The chemical problem at this site was how to cover exposed hydrophobic side chains while accommodating the acidic residues around them. The target was a carrier domain-containing protein, and the binder an antibody Fv set against its helices and neighbouring loops.

Target sequence: MTALDMIREDLRTLLHDKGAQTGEINADTPLLNGPYDIDSLDLATLVVTLEEKTGLTPFANGFVLFHTAGELAALFGG

Starting antibody: VH: QVQLQQSGPELVRPGASVKISCKASGYDVEYYPINWVKQRPGQGLEWIGWIFISNGKTKYNEKFKGKATLTVDKSSSTAFMQLSSLTSEDSAVYFCATMILLPLEYWGQGTTVTVSS VL: DIVMTQAAFSNPVTLGTSASISCRSSKSIVNSFGNILLYWYLQRPGQSPQLLIYRVSNRASGVPDRFSGSGSGTDFALRISRVEAEDVGVYYCGQLLDNRTTFGTGTKLELK

In silico complex, binder last:
């Protein structure tokens, strides 16, 4: 399972749990200010979940900028 | 570098109101909420609430509804907290803190509010 | 509401020995993804609080490895091996379920 696949799955769960619409999520899909109702609190939940699933901590030494699902996936090994 | 710069100390009378500020810089400030935390002298931390700078969306600890009002000025990247109907119980240090990816990771220096007749 | 319980004081410790600080939540603090949303903060005298541990056991940036967190269910602990003078202060646990923060009452670490 790729990091992008984990992001798709977890974002769908997040959106479903808050009663928001889901849809296609590709590498170029923006996370904040994108097509889905995702705020930074949702994004933090996604990152926490990815860190637990992968054992990777790409933000341990500070915030690294990302905008799209693909960019986030790259921080977790693609 | 993430920075939260708070306004200076306030000496105010009972029954008045006070408005203190927290200016945020060093990150994409508009996307992330600012938290407010109260600490009375010699006592622990109490979470007041948070506010998003971009749209003013808030969440409050129920204990502070009616006491604290959180607002923002998006253009200056500044969050505000107004405390109303001040009593001696409101004398405290008030901190602002970030919630970027880790909760309450970066803290302001604190603003001391002293309610004195 | 979730209540986070801590003793007001740890047992006083000698420099170079270990200390343990306990925290108990009144309810589960696990989100729908299974993440335990427990955090530890240190407030040294005259300073703002500092994040030490996130999600039970992960050290924040710059936190020495002599700090470790553990726990499950509703019972959590912060352990400090080889206590140093700079570790003196008040330790708060905190929880963040539903984007609401609740702090424990704080545990003061004192030297003998």
């Amino acid at each position: 399972m790729t990091a992008l696949d984990m992001i798709r799955e977890d974002l769908r769960t997040l959106l479903h749990d808050k009663g928001a619409q889901t849809g296609e999520i590709n590498a170029d899909t923006p996370l904040l200010n994108g097509p889905y109702d995702i705020d930074s609190l949702d994004l933090a939940t996604l990152v926490v979940t990815l860190e637990e699933k992968t054992g990777l901590t790409p933000f341990a030494n500070g915030f690294v900028l990302f905008h799209t699902a693909g960019e986030l996936a790259a921080l977790f090994g693609g | 570098q993430v920075q939260l710069q708070q306004s200076g100390p306030e000496l105010v009378r009972p029954g008045a109101s006070v408005k203190i500020s927290c200016k945020a810089s060093g990150y994409d400030v508009e996307y992330y909420p600012i938290n407010w935390v109260k600490q009375r002298p010699g006592q622990g931390l109490e979470w007041i609430g948070w506010i998003f700078i971009s749209n003013g969306k808030t969440k409050y600890n129920e204990k502070f509804k009616g006491k604290a009002t959180l607002t923002v000025d998006k253009s200056s990247s500044t969050a505000f907290m107004q405390l109303s109907s001040l009593t001696s119980e409101d004398s405290a240090v008030y901190f602002c803190a970030t919630m970027i990816l880790l909760p309450l990771e970066y803290w302001g220096q604190g603003t001391t509010v002293t309610v004195s007749s | 509401d979730i209540v986070m319980t801590q003793a007001a004081f740890s047992n006083p410790v000698t420099l170079g020995t270990s200390a343990s600080i306990s925290c108990r939540s009144s309810k589960s603090i696990v989100n729908s993804f299974g993440n335990i949303l427990l955090y530890w903060y240190l407030q040294r005298p005259g300073q703002s609080p500092q994040l030490l541990i996130y999600r039970v056991s992960n050290r924040a940036s710059g936190v020495p490895d002599r700090f470790s967190g553990s726990g499950s269910g509703t019972d959590f602990a912060l352990r400090i091996s080889r206590v140093e003078a700079e570790d003196v202060g008040v330790y708060y646990c905190g929880q963040l379920l539903d984007n609401r923060t609740t702090f424990g009452t704080g545990t003061k670490l004192e030297l003998k």

Numbering runs sequentially along each chain and follows no antibody scheme. The structures and every effect described came from computational prediction, and nothing was measured. Each design was made from, and compared with, the best one so far, which I call the incumbent.

The first design combined heavy-chain Phe52Lys with light-chain Phe33Tyr. The heavy-chain phenylalanine had rested on target Asp39 and Leu41, and the light-chain one on target Asp10, Thr13, Leu14, Thr45 and Thr49. The variant was predicted to associate far less readily than the incumbent, and no reliable pose emerged. Both mutations added polarity to packed positions, a plausible cost, but their effects could not be separated.

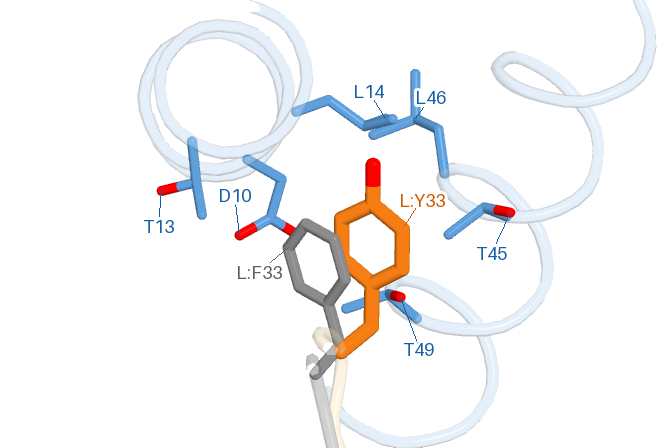
Light-chain Phe33Tyr overlaid on the earlier pose near target Thr13, Leu14, Thr45 and Thr49, with the old side chain gray, the new one orange and target residues blue. These views use one predicted model apiece and draw its polar contacts as dashes; only those that persist from model to model count as bonds in the text.

Light-chain Asn35Leu and Asn99Gly came next. Asn35 had touched target Val48 and hydrogen-bonded to Thr49, while Asn99 lay against target Leu41. With these mutations, the modelled complex seemed more loosely bound, and its pose was uncertain. Leucine cannot make that side-chain hydrogen bond and glycine offers nothing to pack, so either might have contributed.

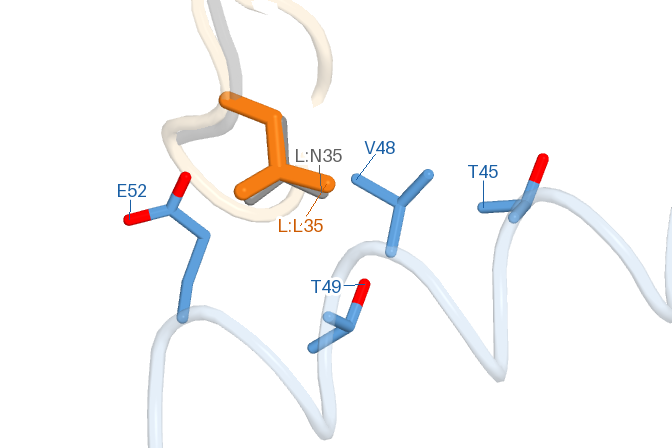
Light-chain Asn35Leu overlaid on the earlier pose, beside target Val48 and Thr49.

Heavy-chain Leu101Glu was paired with light-chain Asn58Arg. The leucine had sat against target Ala44, Phe59 and Phe63, whereas the asparagine only grazed target Glu52. The pair was predicted to be strongly unfavorable for binding and gave no dependable pose. I would suspect the cost of burying a carboxylate in a hydrophobic patch, though that mutation was not isolated.

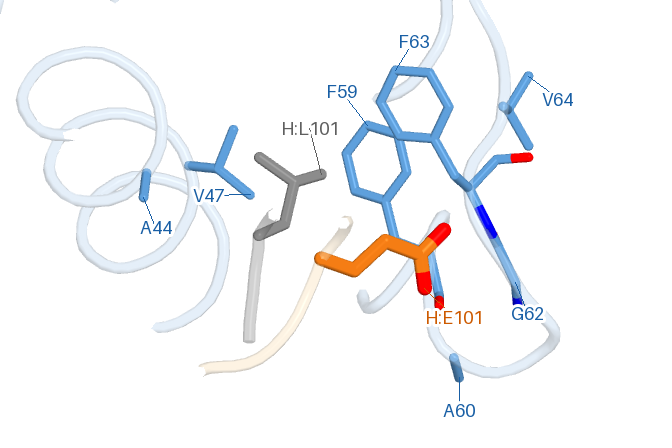
Heavy-chain Leu101Glu overlaid on the earlier pose, among target Ala44, Phe59 and Phe63.

Light-chain Asn35His, at the hydrogen bond to target Thr49, came with light-chain Ser61Phe, where serine had brushed target Ala60 and Asn61. Following these mutations, predicted binding was essentially unchanged. Histidine kept the bond and packed against target Thr45, Val48 and Thr49, and the phenylalanine met target Asn61. Losses elsewhere, including a heavy-chain Tyr31 hydrogen bond, may have offset the added packing.

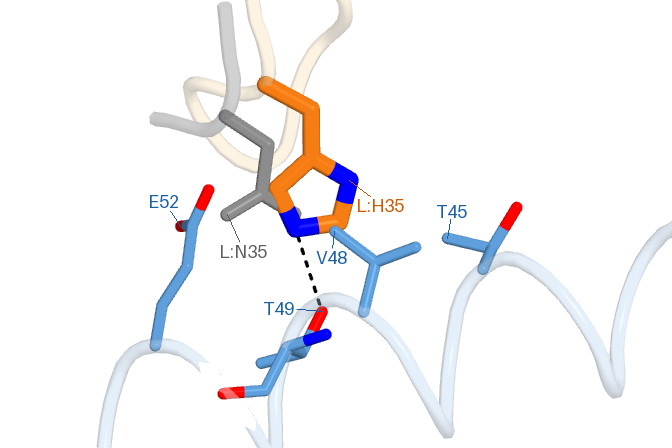
Light-chain Asn35His with target Thr45, Val48 and Thr49.

Heavy-chain Tyr32Ile and Phe52Leu replaced rings that had touched target Ser40 and target Asp39 and Leu41, respectively. This variant was expected to associate much less readily than the incumbent and could not be placed with confidence. Both replacements were hydrophobic, which suggested that size or aromatic shape mattered in at least one position.

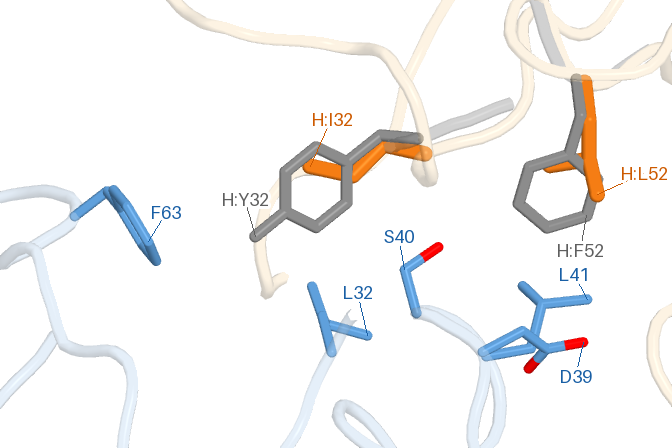
Heavy-chain Phe52Leu and Tyr32Ile overlaid on the earlier pose, near target Asp39, Ser40 and Leu41.

Light-chain Arg55Lys and Asn99Phe altered an arginine that lay on target Val48 and formed salt bridges with Glu51 and Glu52, and the asparagine beside target Leu41. The modelled complex seemed about as tightly bound as before. Lysine kept those contacts and added a hydrogen bond to the target's Val48 backbone, while phenylalanine packed on Leu41. Preserving the charge probably made the lysine tolerable.

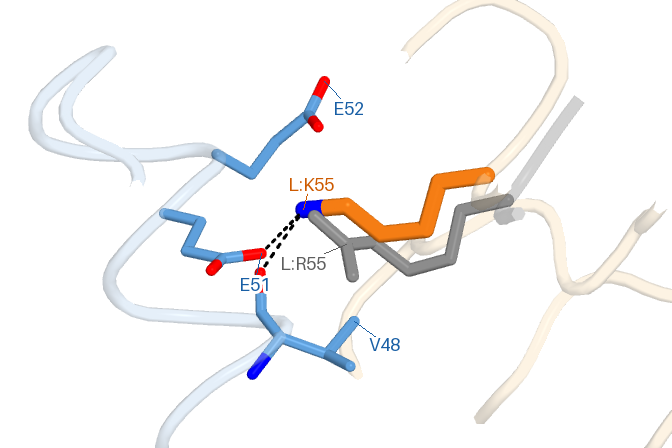
Light-chain Arg55Lys with target Val48, Glu51 and Glu52.

Heavy-chain Pro103Arg changed a CDR-H3 residue with no consistent target contact. The mutation was predicted to be favorable for binding, and this design became the incumbent. Arginine hydrogen-bonded to the backbone of target Phe59, and heavy-chain Tyr27 and Tyr32 now reached target Phe63, although some packing elsewhere was lost. The new bond may have helped, as may freeing the loop from proline's constraint.

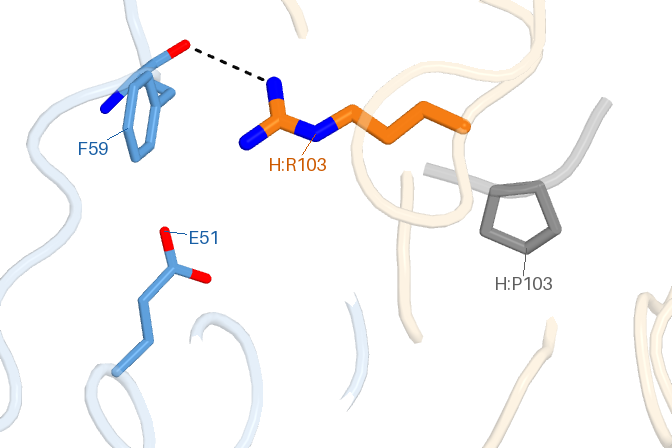
Heavy-chain Pro103Arg with target Glu51 and Phe59.

On that background, heavy-chain Leu101Trp enlarged a residue touching target Ala44, Val47, Phe59 and Phe63. Afterwards the complex showed much the same computed binding. Tryptophan reached target Leu43 and Phe66 but left Phe63, and hydrogen bonds elsewhere disappeared. The patch apparently accepted a bigger hydrophobic group without rewarding it.

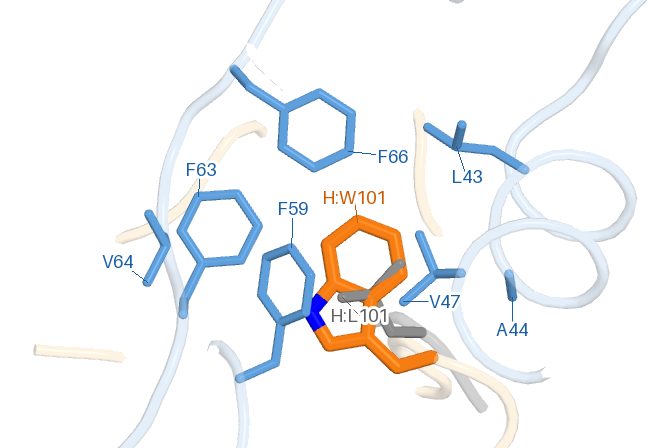
Heavy-chain Leu101Trp among target Leu43, Ala44, Val47, Phe59 and Phe66.

Heavy-chain Leu104Phe, at a position without steady contact, was combined with light-chain Asn35Arg, where asparagine had packed against target Val48. The variant was predicted to associate less readily than the incumbent. Phenylalanine met target Phe59, Gly62 and Phe63, but heavy-chain Tyr27 and Tyr32 lost Phe63, and heavy-chain Trp50 lost target Leu41. The arginine only skimmed Val48. The new ring may have displaced useful contacts, though neither mutation was tested alone.

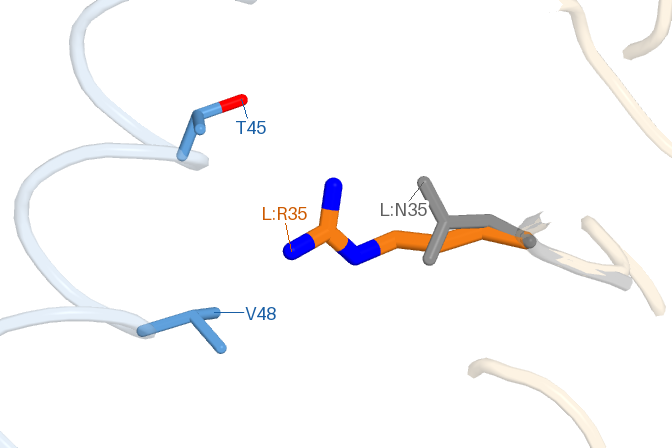
Light-chain Asn35Arg near target Thr45 and Val48, with the old binder overlaid on the new pose.

Heavy-chain Tyr27Phe removed the hydroxyl from a ring lying against target Phe63. With it, the complex seemed just as tightly bound in the model. The ring no longer held a steady contact, while heavy-chain Lys57 gained a salt bridge to target Asp39. The Phe63 contact was probably dispensable or compensated.

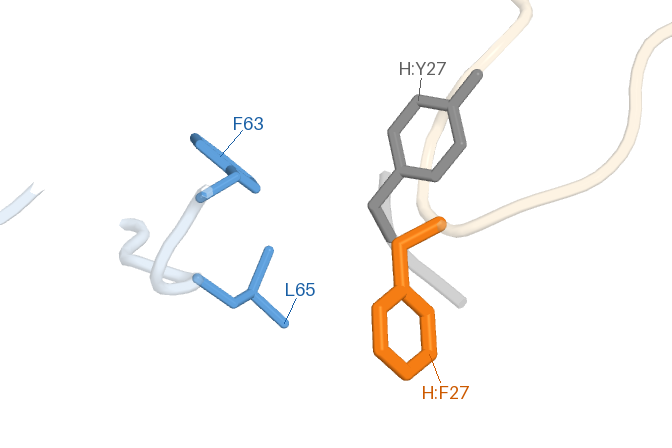
Heavy-chain Tyr27Phe near target Phe63 and Leu65.

Heavy-chain Tyr31Leu and Tyr106Phe were then tried together. Tyr31 had packed against target Leu32 and Asn33, hydrogen-bonded to Asn33, and made a backbone hydrogen bond to Ser40. Tyr106 had bonded to the target's Phe63 backbone. The pair was neutral for predicted binding. Leucine retained the Leu32 and Ser40 contacts, and the phenylalanine made no steady ones, suggesting that neither hydroxyl was essential.

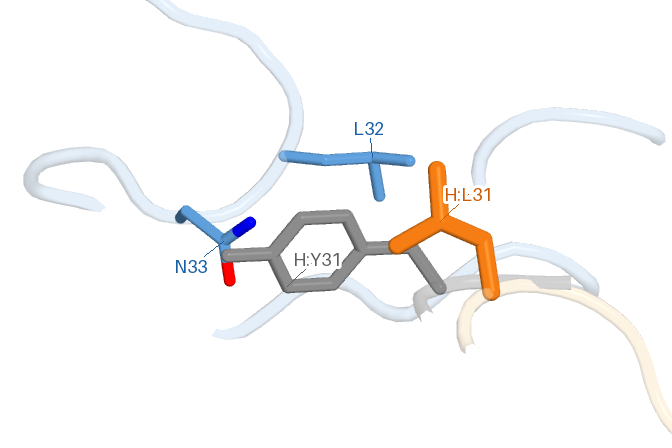
Heavy-chain Tyr31Leu with target Leu32 and Asn33.

Heavy-chain Tyr106His changed that same partner of the target's Phe63 backbone, this time alone. Following the mutation, modelled binding stayed about the same. Histidine made no lasting contact, further evidence that this hydrogen bond contributed little.

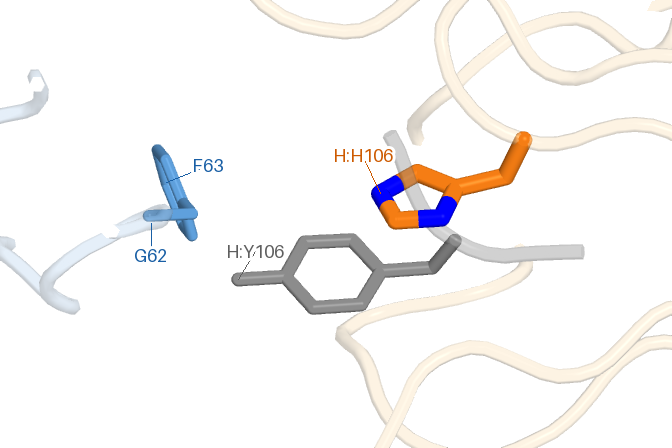
Heavy-chain Tyr106His near target Gly62 and Phe63.

Heavy-chain Tyr31Leu, at the contact with target Leu32, Asn33 and Ser40, returned with light-chain Ser61Gly. The serine had touched target Asn61 and bonded to the backbones of Ala60 and Asn61. This variant was expected to associate about as readily as the incumbent. Leucine again held Leu32 and Ser40, and glycine kept only the Ala60 bond, which needs no side chain. The lost contacts appeared to be peripheral.

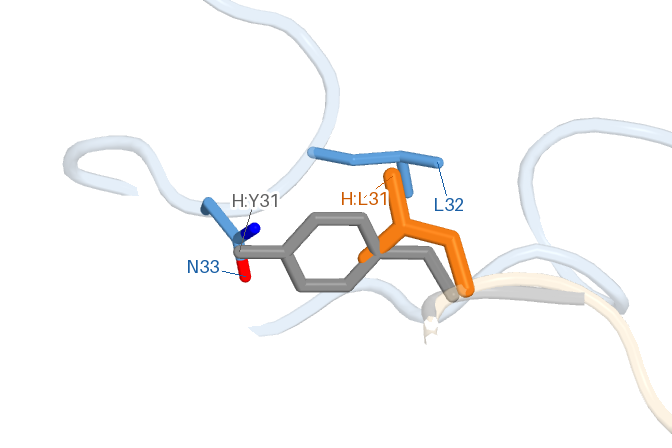
Heavy-chain Tyr31Leu beside target Leu32 and Asn33.

Heavy-chain Tyr31Arg put a charge into that position against target Leu32 and Asn33. The predicted complex seemed more loosely bound. Arginine kept the Leu32 and Ser40 contacts and hydrogen-bonded to target His67, but heavy-chain Tyr27 and Tyr106 lost their hold on target Phe63. Since leucine had also given up Asn33 without apparent harm, arginine's charge or length was the likelier problem.

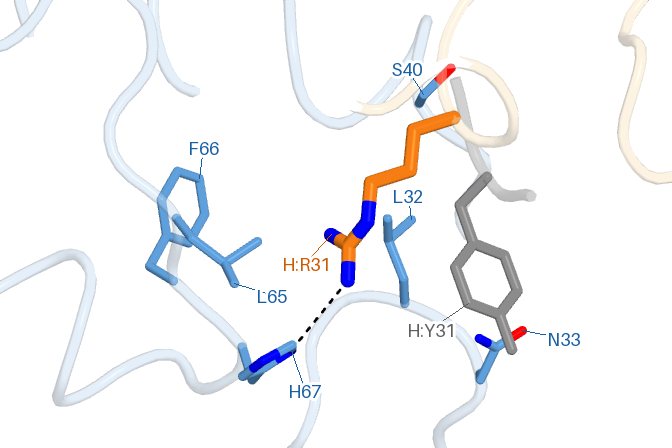
Heavy-chain Tyr31Arg with target Leu32, Asn33, Ser40 and His67.

Heavy-chain Ile100Tyr was combined with light-chain Phe33Leu. In the incumbent, the isoleucine touched target Phe63 and the phenylalanine packed only on target Thr45. The pair was predicted to be favorable for binding, giving a new incumbent. The pose shifted: tyrosine bonded to the target's Phe59 backbone, and leucine settled against target Asp10, Thr13, Leu14 and Thr49. Heavy-chain Leu102 also gained target Thr45. A better overall fit seemed likely, but neither mutation could take the credit alone.

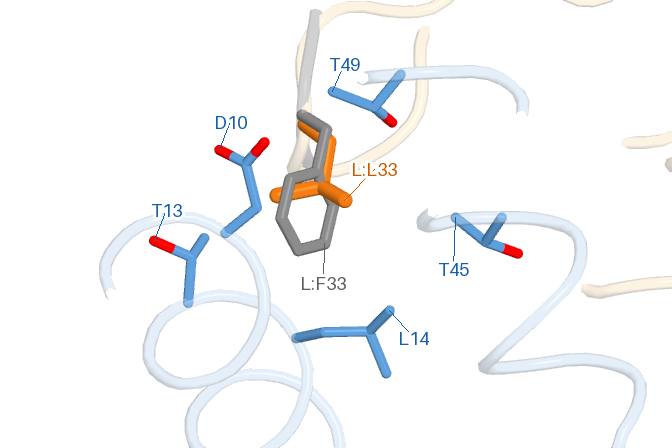
Light-chain Phe33Leu with target Asp10, Thr13, Leu14 and Thr49, the old binder overlaid on the new pose.

Light-chain Asn35Arg and Asn99Phe were now brought together, replacing a hydrogen bond to target Thr49 and a contact with target Leu41. Following these mutations, the complex showed improved predicted binding, and both were carried forward. Arginine lay against target Thr49 and Glu52 and formed a salt bridge with the latter, while phenylalanine covered Leu41. Each had appeared earlier in a pair that brought no gain. The shifted pose may have put Glu52 within the arginine's reach, but the partner mutations differed too.

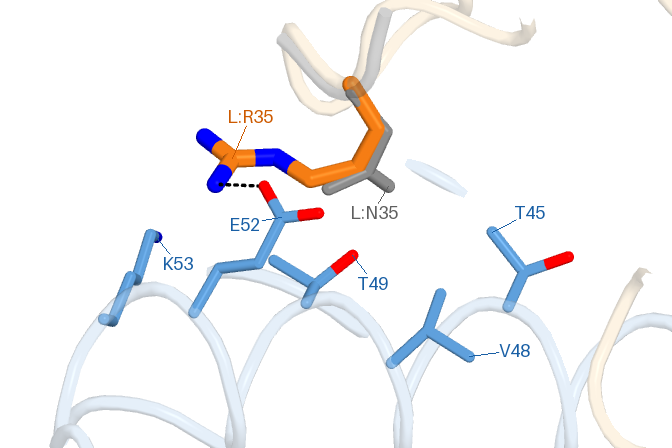
Light-chain Asn35Arg with target Thr49, Glu52 and Lys53.

Light-chain Arg55Tyr replaced the arginine that rested on target Val48 and paired with Glu52. The variant was predicted to associate less readily than the incumbent. Tyrosine kept the packing but could not form the salt bridge. Together with the earlier tolerance of lysine, this pointed to positive charge as the useful feature.

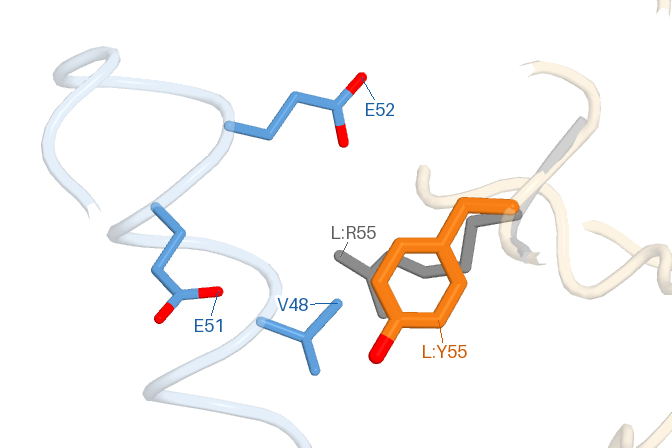
Light-chain Arg55Tyr with target Val48, Glu51 and Glu52.

Heavy-chain Pro33Ala and Phe52Tyr changed residues that both packed on target Leu41. With these mutations, the modelled complex seemed about as tightly bound, so the incumbent stayed. Alanine lost steady contact, while tyrosine kept Leu41 and added target Ser40. Retaining the ring may have been enough to preserve this part of the interface.

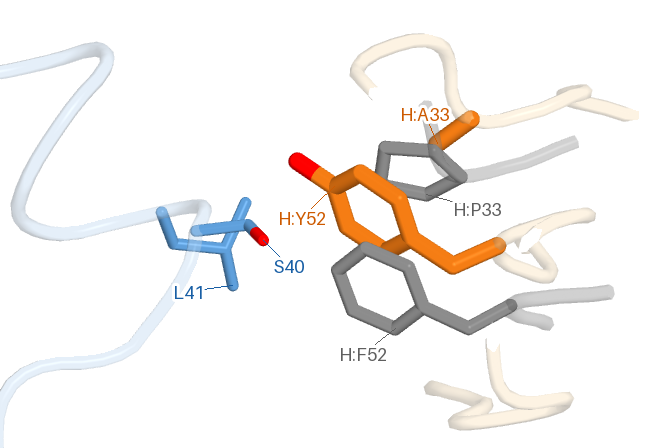
Heavy-chain Phe52Tyr and Pro33Ala with target Ser40 and Leu41.

The best design overall carried heavy-chain Ile100Tyr and Pro103Arg with light-chain Phe33Leu, Asn35Arg and Asn99Phe. It was predicted to bind far better than the starting antibody, with a confidently modelled interface.

Final antibody: VH: QVQLQQSGPELVRPGASVKISCKASGYDVEYYPINWVKQRPGQGLEWIGWIFISNGKTKYNEKFKGKATLTVDKSSSTAFMQLSSLTSEDSAVYFCATMYLLRLEYWGQGTTVTVSS VL: DIVMTQAAFSNPVTLGTSASISCRSSKSIVNSLGRILLYWYLQRPGQSPQLLIYRVSNRASGVPDRFSGSGSGTDFALRISRVEAEDVGVYYCGQLLDFRTTFGTGTKLELK

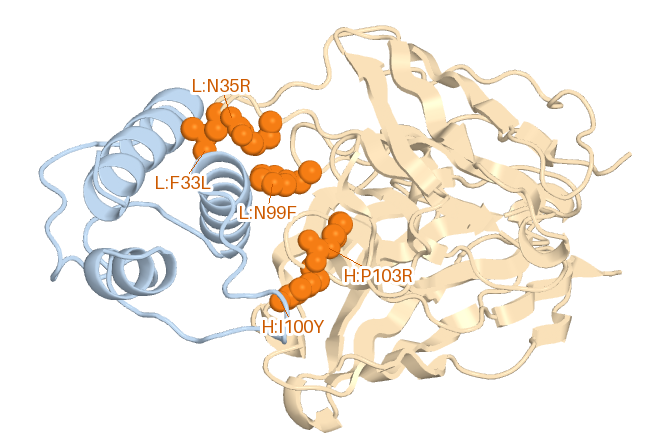
The whole final complex, with the target pale blue, the binder pale orange and side chains that differ from the start shown as orange spheres.

For this target, the predictions favored a hydrophobic core with positive charge at its edges. Target Leu41 was enclosed by heavy-chain Pro33, Trp50 and Phe52 and light-chain Phe99, with an aromatic ring at heavy-chain 52 the safer choice. Heavy-chain Leu101 and Leu102 covered target Ala44, Thr45, Val47 and Val48, and light-chain Leu33 fitted against target Thr13, Leu14 and Thr49. At the edges, light-chain Arg35 and Arg55 paired with target Glu52, and heavy-chain Lys57 with target Asp39. Heavy-chain Arg103 and Tyr100 both arrived with predicted gains, but their bonds to target Phe59 were not among the final contacts, so their role remained uncertain.

The predictions argued against removing the charge at light-chain 55 or placing arginine at heavy-chain 31. Less directly, because the evidence came from pairs, they disfavored charge at heavy-chain 52 or 101, replacing the rings at heavy-chain 32 and 52 together, and extra bulk at heavy-chain 104. The substitutions tried at heavy-chain 27 and 106 and light-chain 61 made little difference, so the favored places to work were the hydrophobic core and the acidic residues beside it.